The surface this antibody covers has two parts: an extended stretch rich in arginine and lysine, interrupted by a phenylalanine and a leucine, and a neighbouring, largely hydrophobic patch of helix and loop. It belongs to small ribosomal subunit protein bS18 from Thermodesulfobacterium.

Target sequence: MNDTLSIKRRFLTRKKVCKFCVDPNLKIDYKNPEILKPFLNEKGMIIHRKQTGTCAYHQRRLTTAIKRARIMALLPFVADIEME

Starting antibody Fv: VH: QVQLVESGGGVVRPGRSLRLSCAASGFNFGQSDMNWVRQAPGKGLEWVAYISWFGTSKYYRDSVKGRFTISRDDSKNTLYLQMNSLRTEDTAVYYCARARLVDYDGDDDEDDREVWGLGTTVTVSS VL: DIVMTQSPLSLSVTPGEPASISCRSSQSLVDSDGDNWLDWYLQKPGHSPQLLIYLASKRLSGVPDRFSGSGSGTEYTLKISRVEAEDVGVYYCMQDGGTSPTFGQGTKLEIK

A model of the two together, with the target as the first chain:
Amino acid sequence: MNDTLSIKRRFLTRKKVCKFCVDPNLKIDYKNPEILKPFLNEKGMIIHRKQTGTCAYHQRRLTTAIKRARIMALLPFVADIEME
Amino acid sequence: QVQLVESGGGVVRPGRSLRLSCAASGFNFGQSDMNWVRQAPGKGLEWVAYISWFGTSKYYRDSVKGRFTISRDDSKNTLYLQMNSLRTEDTAVYYCARARLVDYDGDDDEDDREVWGLGTTVTVSS
Amino acid sequence: DIVMTQSPLSLSVTPGEPASISCRSSQSLVDSDGDNWLDWYLQKPGHSPQLLIYLASKRLSGVPDRFSGSGSGTEYTLKISRVEAEDVGVYYCMQDGGTSPTFGQGTKLEIK
């Protein structure tokens, strides 16, 4: 019985952590754009891991999945700056 | 602007059901952990339920387990609370709230701040 | 569940005078990093709750500096150095220290 390995759950105030590390049910999958969309900003750019708390390992997997989803037209590419 | 707006409250008899909705705007709802908190008339605040982003983890106060279900639809930026088998003690104003994030830098980012809705009133009476 | 006990439950204060609200938890709210997981909320009449102080002593940006929080372990205090008319409402302490969140009973602040 090792309570030091248990993740304490805080509900109203939470520490910024890698979501994929702490939730074993959360899978990075290019076929599921609903999981990927929150990691894109309003311009469709991938949000930096410092802002989301995503660890380096999962950020790499996430970037690959997003790029694959863009190729498969499941997610938009980066929005262009308004052109005249 | 960051905003949460609850709806779906009303007057119902004990044993009936209601579904509350919370419409979110102005922030990345898909990355947000969300809560329901209630306040009975003339009483204090009481936490009800929590849902992680993507809905893979859900937690409830003991008095509502098995009767209430928290859920979310990230494509609609909406949080839900399905309330079944309602009791008179469930009478309250229900608030949805975005969890605050705290990082080790101590920065006070707008995207990390706690946000509360305006509340929707549920009255359970015969 | 961790029981949060506030004192006093009602407070009537002359404008410009200080106010102090205490909050006691049934268990320590300190985590392994030394953080005290105790927040203070104000609910103004007719409004939803608003966060004032988090982690016992950290004032949220935009909250007037007349509000201060202190304490550790099981004993916490919110102080208002000079009460103003807009400070009227119900103050709640809330713990989120690794269990389900629980709130104190509330302290109603009124102006004399």

Heavy and light chain residues carry the prefixes H: and L:, target residues have none, and numbering is sequential along each chain. All structures and binding changes here come from a computational model's assessment of each variant, not from measurement. Each trial mutates the baseline, the best design so far, and is compared with it.

Trial 1 makes H:Y59M/H:L101E in the starting design and is predicted to strengthen binding. In CDR-H3, H:L101 only rests against R14, whereas glutamate lies against R14 and K16 and forms salt bridges with R14 and K19. In CDR-H2, methionine keeps the tyrosine's contact with F11 but loses R9. A negative charge among basic residues is a plausible source of the gain, though neither mutation is tested alone. Both enter the baseline.

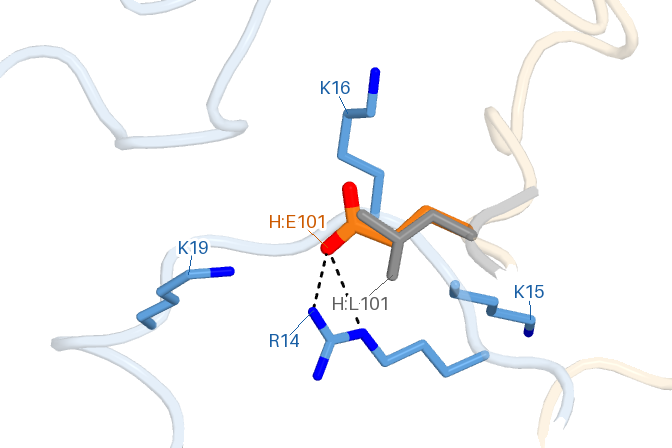
H:L101E, with the old side chain in gray, the new one in orange, and target residues R14, K15, K16 and K19 in blue. The close-ups each come from a single predicted structure, whose polar contacts are dashed; some don't hold up in repeat predictions, and the text doesn't count them.

Trial 2, H:Q31W/H:V102Q, is predicted to destabilize the complex severely. In the baseline, H:Q31 of CDR-H1 hydrogen bonds with K19 and P38 and sits against P38, F39 and T52, while H:V102 of CDR-H3 pairs backbone to backbone with R14 and K16. The variant cannot be placed reliably, so its contacts are unknown. Tryptophan may be too bulky, but either mutation could be responsible.

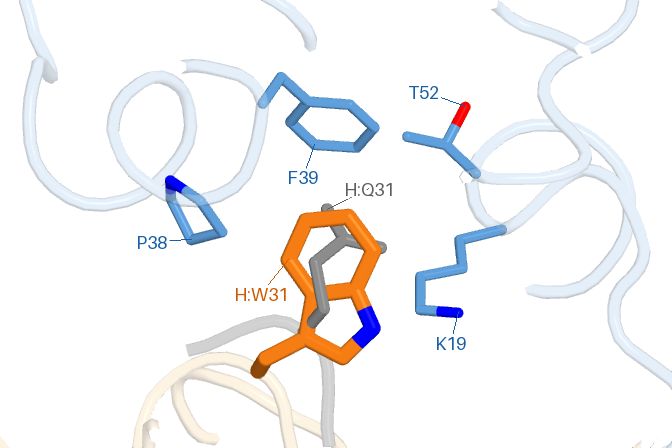
H:Q31W beside target residues K19, P38, F39 and T52.

In trial 3, the CDR-H1 variant H:N28T/H:D33S is predicted to bind much more weakly. Threonine loses the asparagine's hydrogen bond to the P38 backbone, and serine replaces a salt bridge to R14 with a hydrogen bond. Nearby, H:Q31 loses its bond to K19 and H:E101 its packing against R14, suggesting that the loosening spreads beyond the mutated positions.

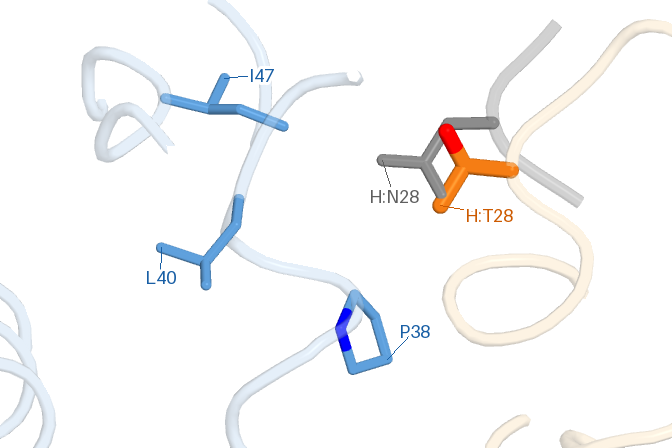
H:N28T with target residues P38, L40 and I47.

Trial 4 combines H:R100I/L:M94F and is predicted to weaken binding sharply. H:R100 in CDR-H3 makes backbone hydrogen bonds with L12 and R14, and L:M94 in CDR-L3 touches L12. No dependable structure emerges for the variant. A branched isoleucine might disturb the backbone pairing, or a rigid ring might crowd L12.

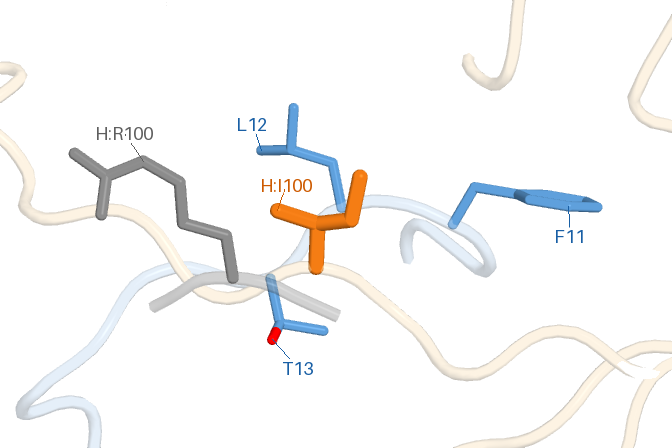
H:R100I near target residues F11, L12 and T13.

Trial 5, H:W53Q alone, is predicted to destabilize the complex greatly. This CDR-H2 tryptophan spans K19, L26, P38 and F39, and without it the model finds no convincing arrangement. A smaller, polar glutamine probably cannot replace the broad ring on this hydrophobic patch.

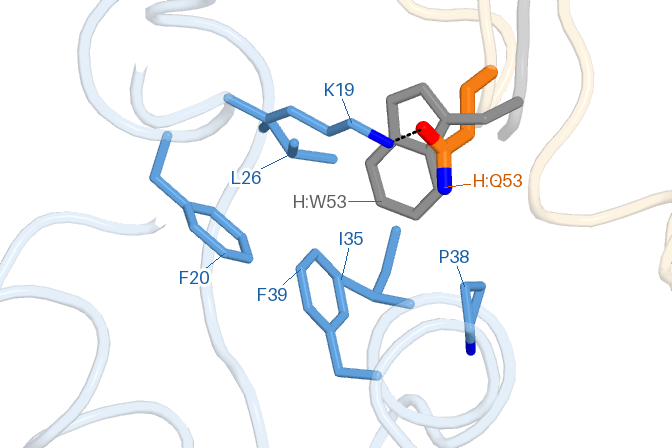
H:W53Q among target residues K19, F20, L26, I35, P38 and F39.

With L:D39T/L:S100A, trial 6 leaves predicted binding about the same. Threonine in CDR-L1 gives up the aspartate's hydrogen bond to T13, while serine and alanine in CDR-L3 both merely graze F11. The T13 bond appears dispensable, although new packing between H:Q31 and K19 may compensate. Neither mutation is kept.

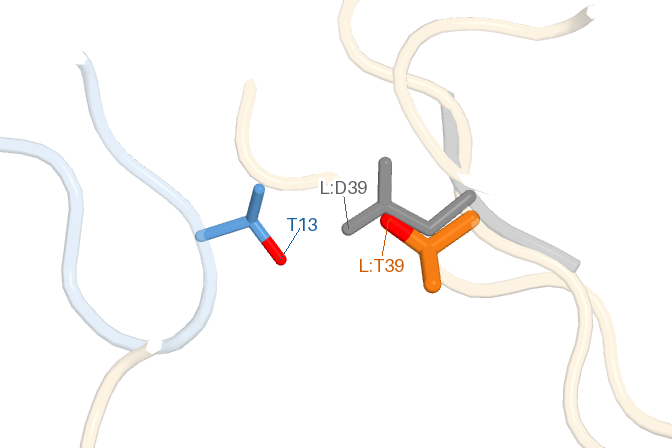
L:D39T beside target residue T13.

Trial 7 introduces L:D35A, which is predicted to weaken binding. The CDR-L1 aspartate lies against K15 and forms a salt bridge with it, whereas alanine makes no lasting contact. Because the mutation stands alone, it suggests that matching the charge of K15 matters.

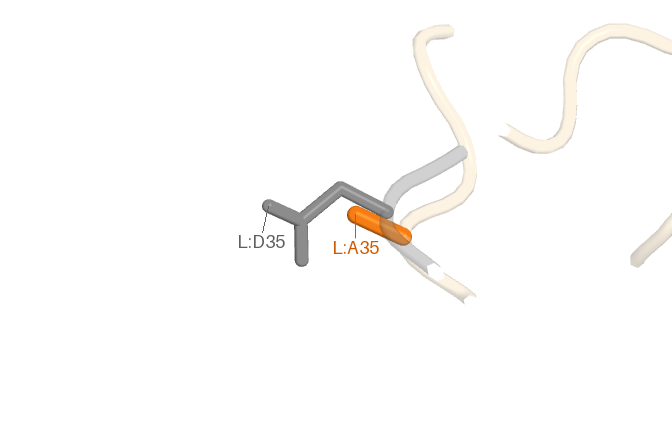
L:D35A, with the old binder laid onto the new pose and no target residue close enough to draw.

The variant in trial 8, H:V102A/H:D112E, is predicted to bind more weakly. Alanine only brushes T13, R14 and K15, and the valine's backbone bonds to R14 and K16 disappear. Farther along CDR-H3, neither acid at H:112 holds a steady contact in this comparison. Valine favors extended backbones, so its side chain may support hydrogen bonds that it does not itself make.

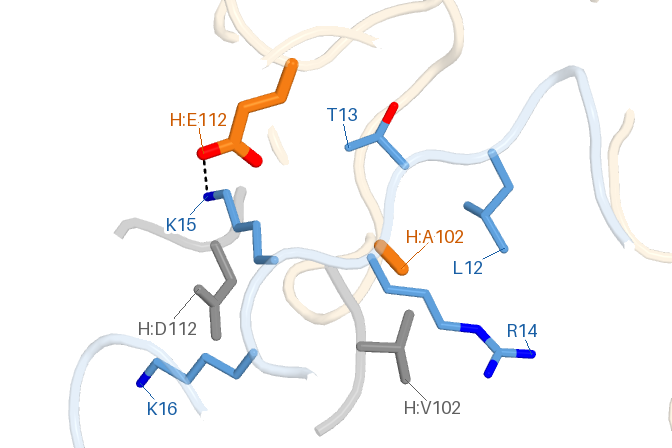
H:V102A/H:D112E with the target stretch from L12 to K16.

Trial 9 places H:Y50E/H:W53E in CDR-H2 and is predicted to weaken binding drastically. It removes the tyrosine lying against R9 and F11 along with the tryptophan covering the hydrophobic patch, and leaves no trustworthy model of the complex. Even on a basic target, acids seem to be poor substitutes for aromatic packing.

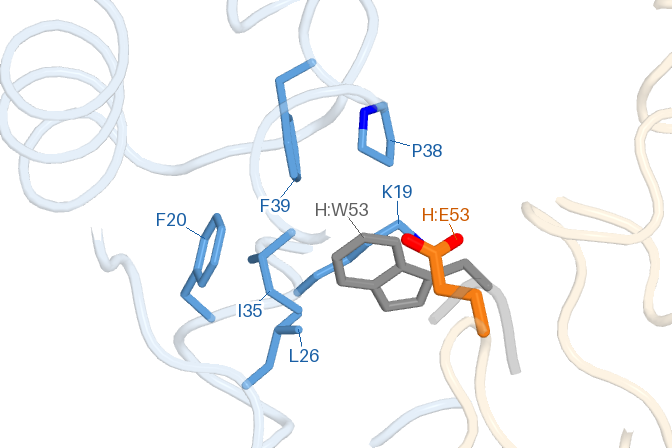
H:W53E with target residues K19, F20, L26, I35, P38 and F39.

Trial 10, H:Q31L, is predicted to stabilize the complex. Leucine gives up the glutamine's hydrogen bond to P38 and its contact with T52, but keeps the backbone bond to K19 and nestles against K19, P38 and F39. A nonpolar side chain probably better suits the proline, the aromatic ring and the lysine's hydrocarbon stem. The mutation joins the baseline.

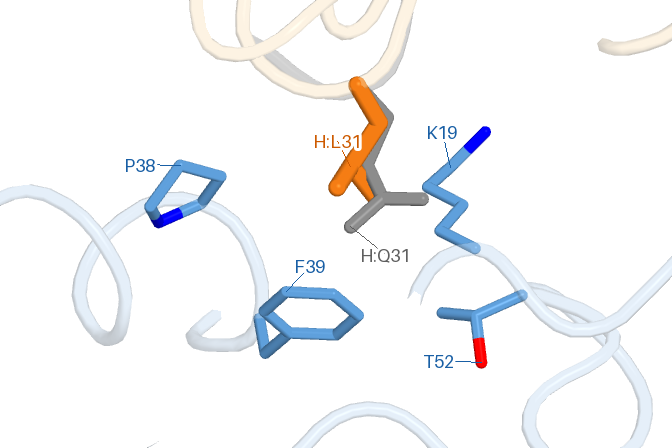
H:Q31L beside target residues K19, P38, F39 and T52.

In trial 11, H:R100Y/L:D39N is predicted to make little difference to binding. Tyrosine loses the arginine's packing against T13 but preserves the backbone bonds to L12 and R14. Asparagine still hydrogen bonds to T13, and L:D31 gains a salt bridge to R10. Neither original charge seems essential when these hydrogen bonds survive. The baseline is unchanged.

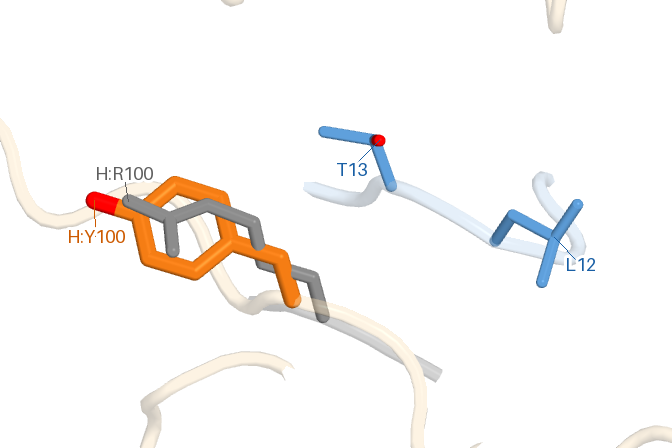
H:R100Y next to target residues L12 and T13.

Trial 12 tests H:Y50L/H:E101Y and is predicted to destabilize the complex. Leucine loses the packing of H:Y50 against F11. H:Y101 still lies along R14 and K16 but cannot form the glutamate's salt bridges to R14 and K19. Either loss could explain the result.

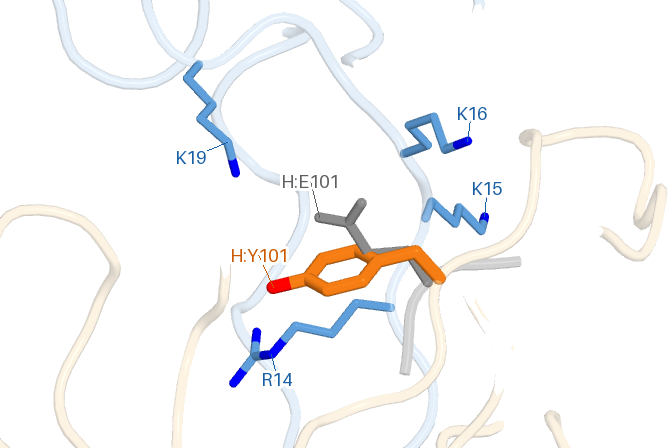
H:E101Y among target residues R14, K15, K16 and K19.

Predicted binding is essentially unchanged in trial 13, which makes H:Y104F. The CDR-H3 tyrosine touches K15, while phenylalanine has no persistent contact. That packing and the hydroxyl apparently contribute little, and the mutation is not carried forward.

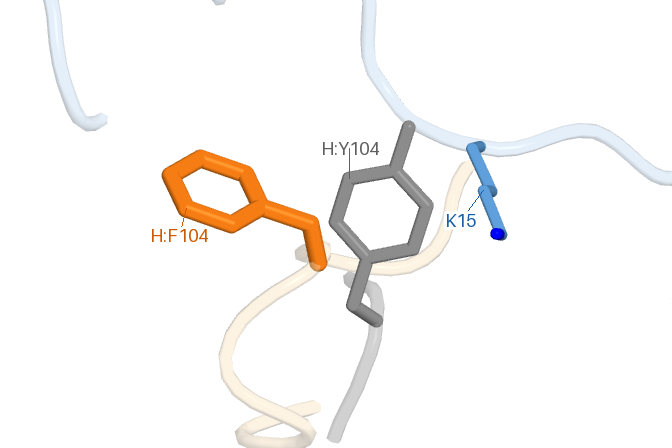
H:Y104F with target residue K15.

With H:L31V/L:P101L, the variant in trial 14 is predicted to bind far more weakly. The shorter valine still reaches P38 and F39 but loses both the packing and the backbone bond with K19. In CDR-L3, leucine meets F11 and L12 just as proline does, though removing proline could reshape the loop. Elsewhere, some contacts form and others break, so the cause is hard to assign.

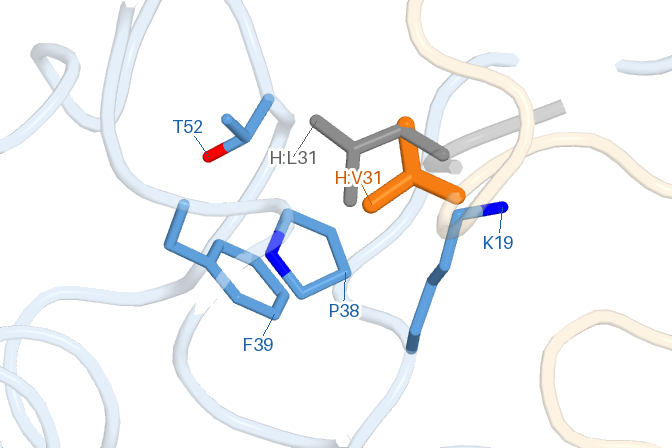
H:L31V near target residues K19, P38, F39 and T52.

In trial 15, H:D33Y/H:D108L is predicted to bind more tightly. Tyrosine trades the salt bridge to R14 for packing along both R14 and K19, while H:108 in CDR-H3 makes no steady contact before or after. H:Y50 gains a hydrogen bond to R14, and framework residues H:V37 and H:W47 now touch L12. In exchange, H:E101 loses its salt bridge to R14, H:L31 its bond to K19, and H:W53 its contact with P38. The added packing may outweigh these losses, but an indirect effect of H:D108L cannot be excluded. Both mutations are kept.

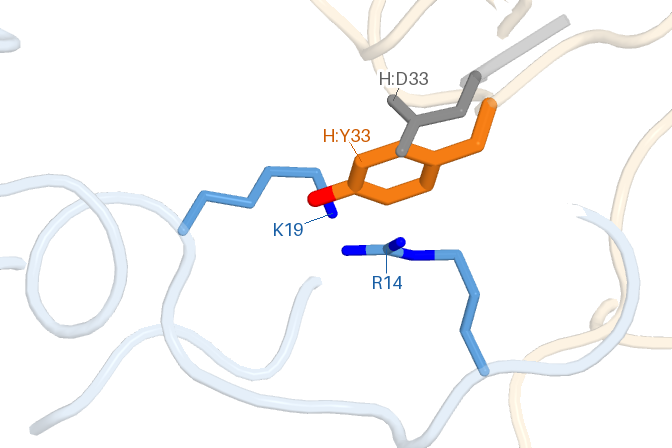
H:D33Y beside target residues R14 and K19.

The best design overall carries H:Q31L/H:D33Y/H:Y59M/H:L101E/H:D108L. Its interface is modelled with confidence, and it is predicted to bind much more tightly than the starting antibody.

Final sequence: VH: QVQLVESGGGVVRPGRSLRLSCAASGFNFGLSYMNWVRQAPGKGLEWVAYISWFGTSKMYRDSVKGRFTISRDDSKNTLYLQMNSLRTEDTAVYYCARAREVDYDGDLDEDDREVWGLGTTVTVSS VL: DIVMTQSPLSLSVTPGEPASISCRSSQSLVDSDGDNWLDWYLQKPGHSPQLLIYLASKRLSGVPDRFSGSGSGTEYTLKISRVEAEDVGVYYCMQDGGTSPTFGQGTKLEIK

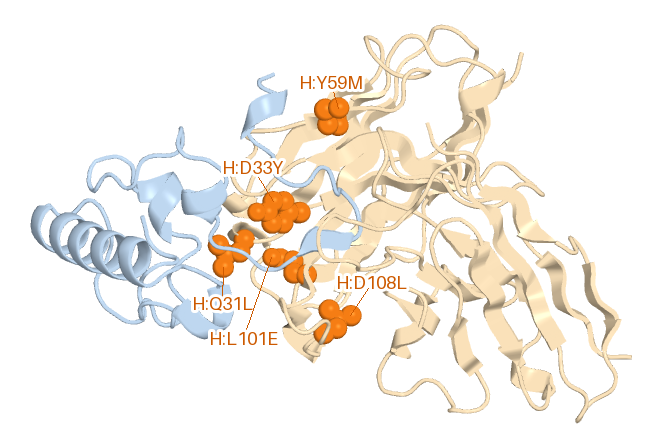
The whole final complex, with the target in pale blue, the binder in pale orange, and side chains that differ from the start as orange spheres.

On the hydrophobic patch around L26, P38 and F39, the predictions favor tryptophan at H:53 and leucine at H:31, each preferred to glutamine in a single-mutation trial. Along the basic stretch, they favor an acid at L:35 facing K15. With less certainty, because the mutations came in pairs, they also favor glutamate at H:101 near K19, tyrosine at H:33 along R14 and K19, and tyrosine at H:50 against F11.

The CDR-H3 backbone at H:100 and H:102 is best kept paired with L12, R14 and K16, with arginine or tyrosine at the first position and valine at the second. Methionine at L:94 and proline at L:101, both beside L12, are safest left alone, as is the asparagine at H:28. The changes to avoid, by these predictions, are polar replacements for the CDR-H2 aromatics, removal of the L:35 charge, and substitutions that disturb the backbone pairing.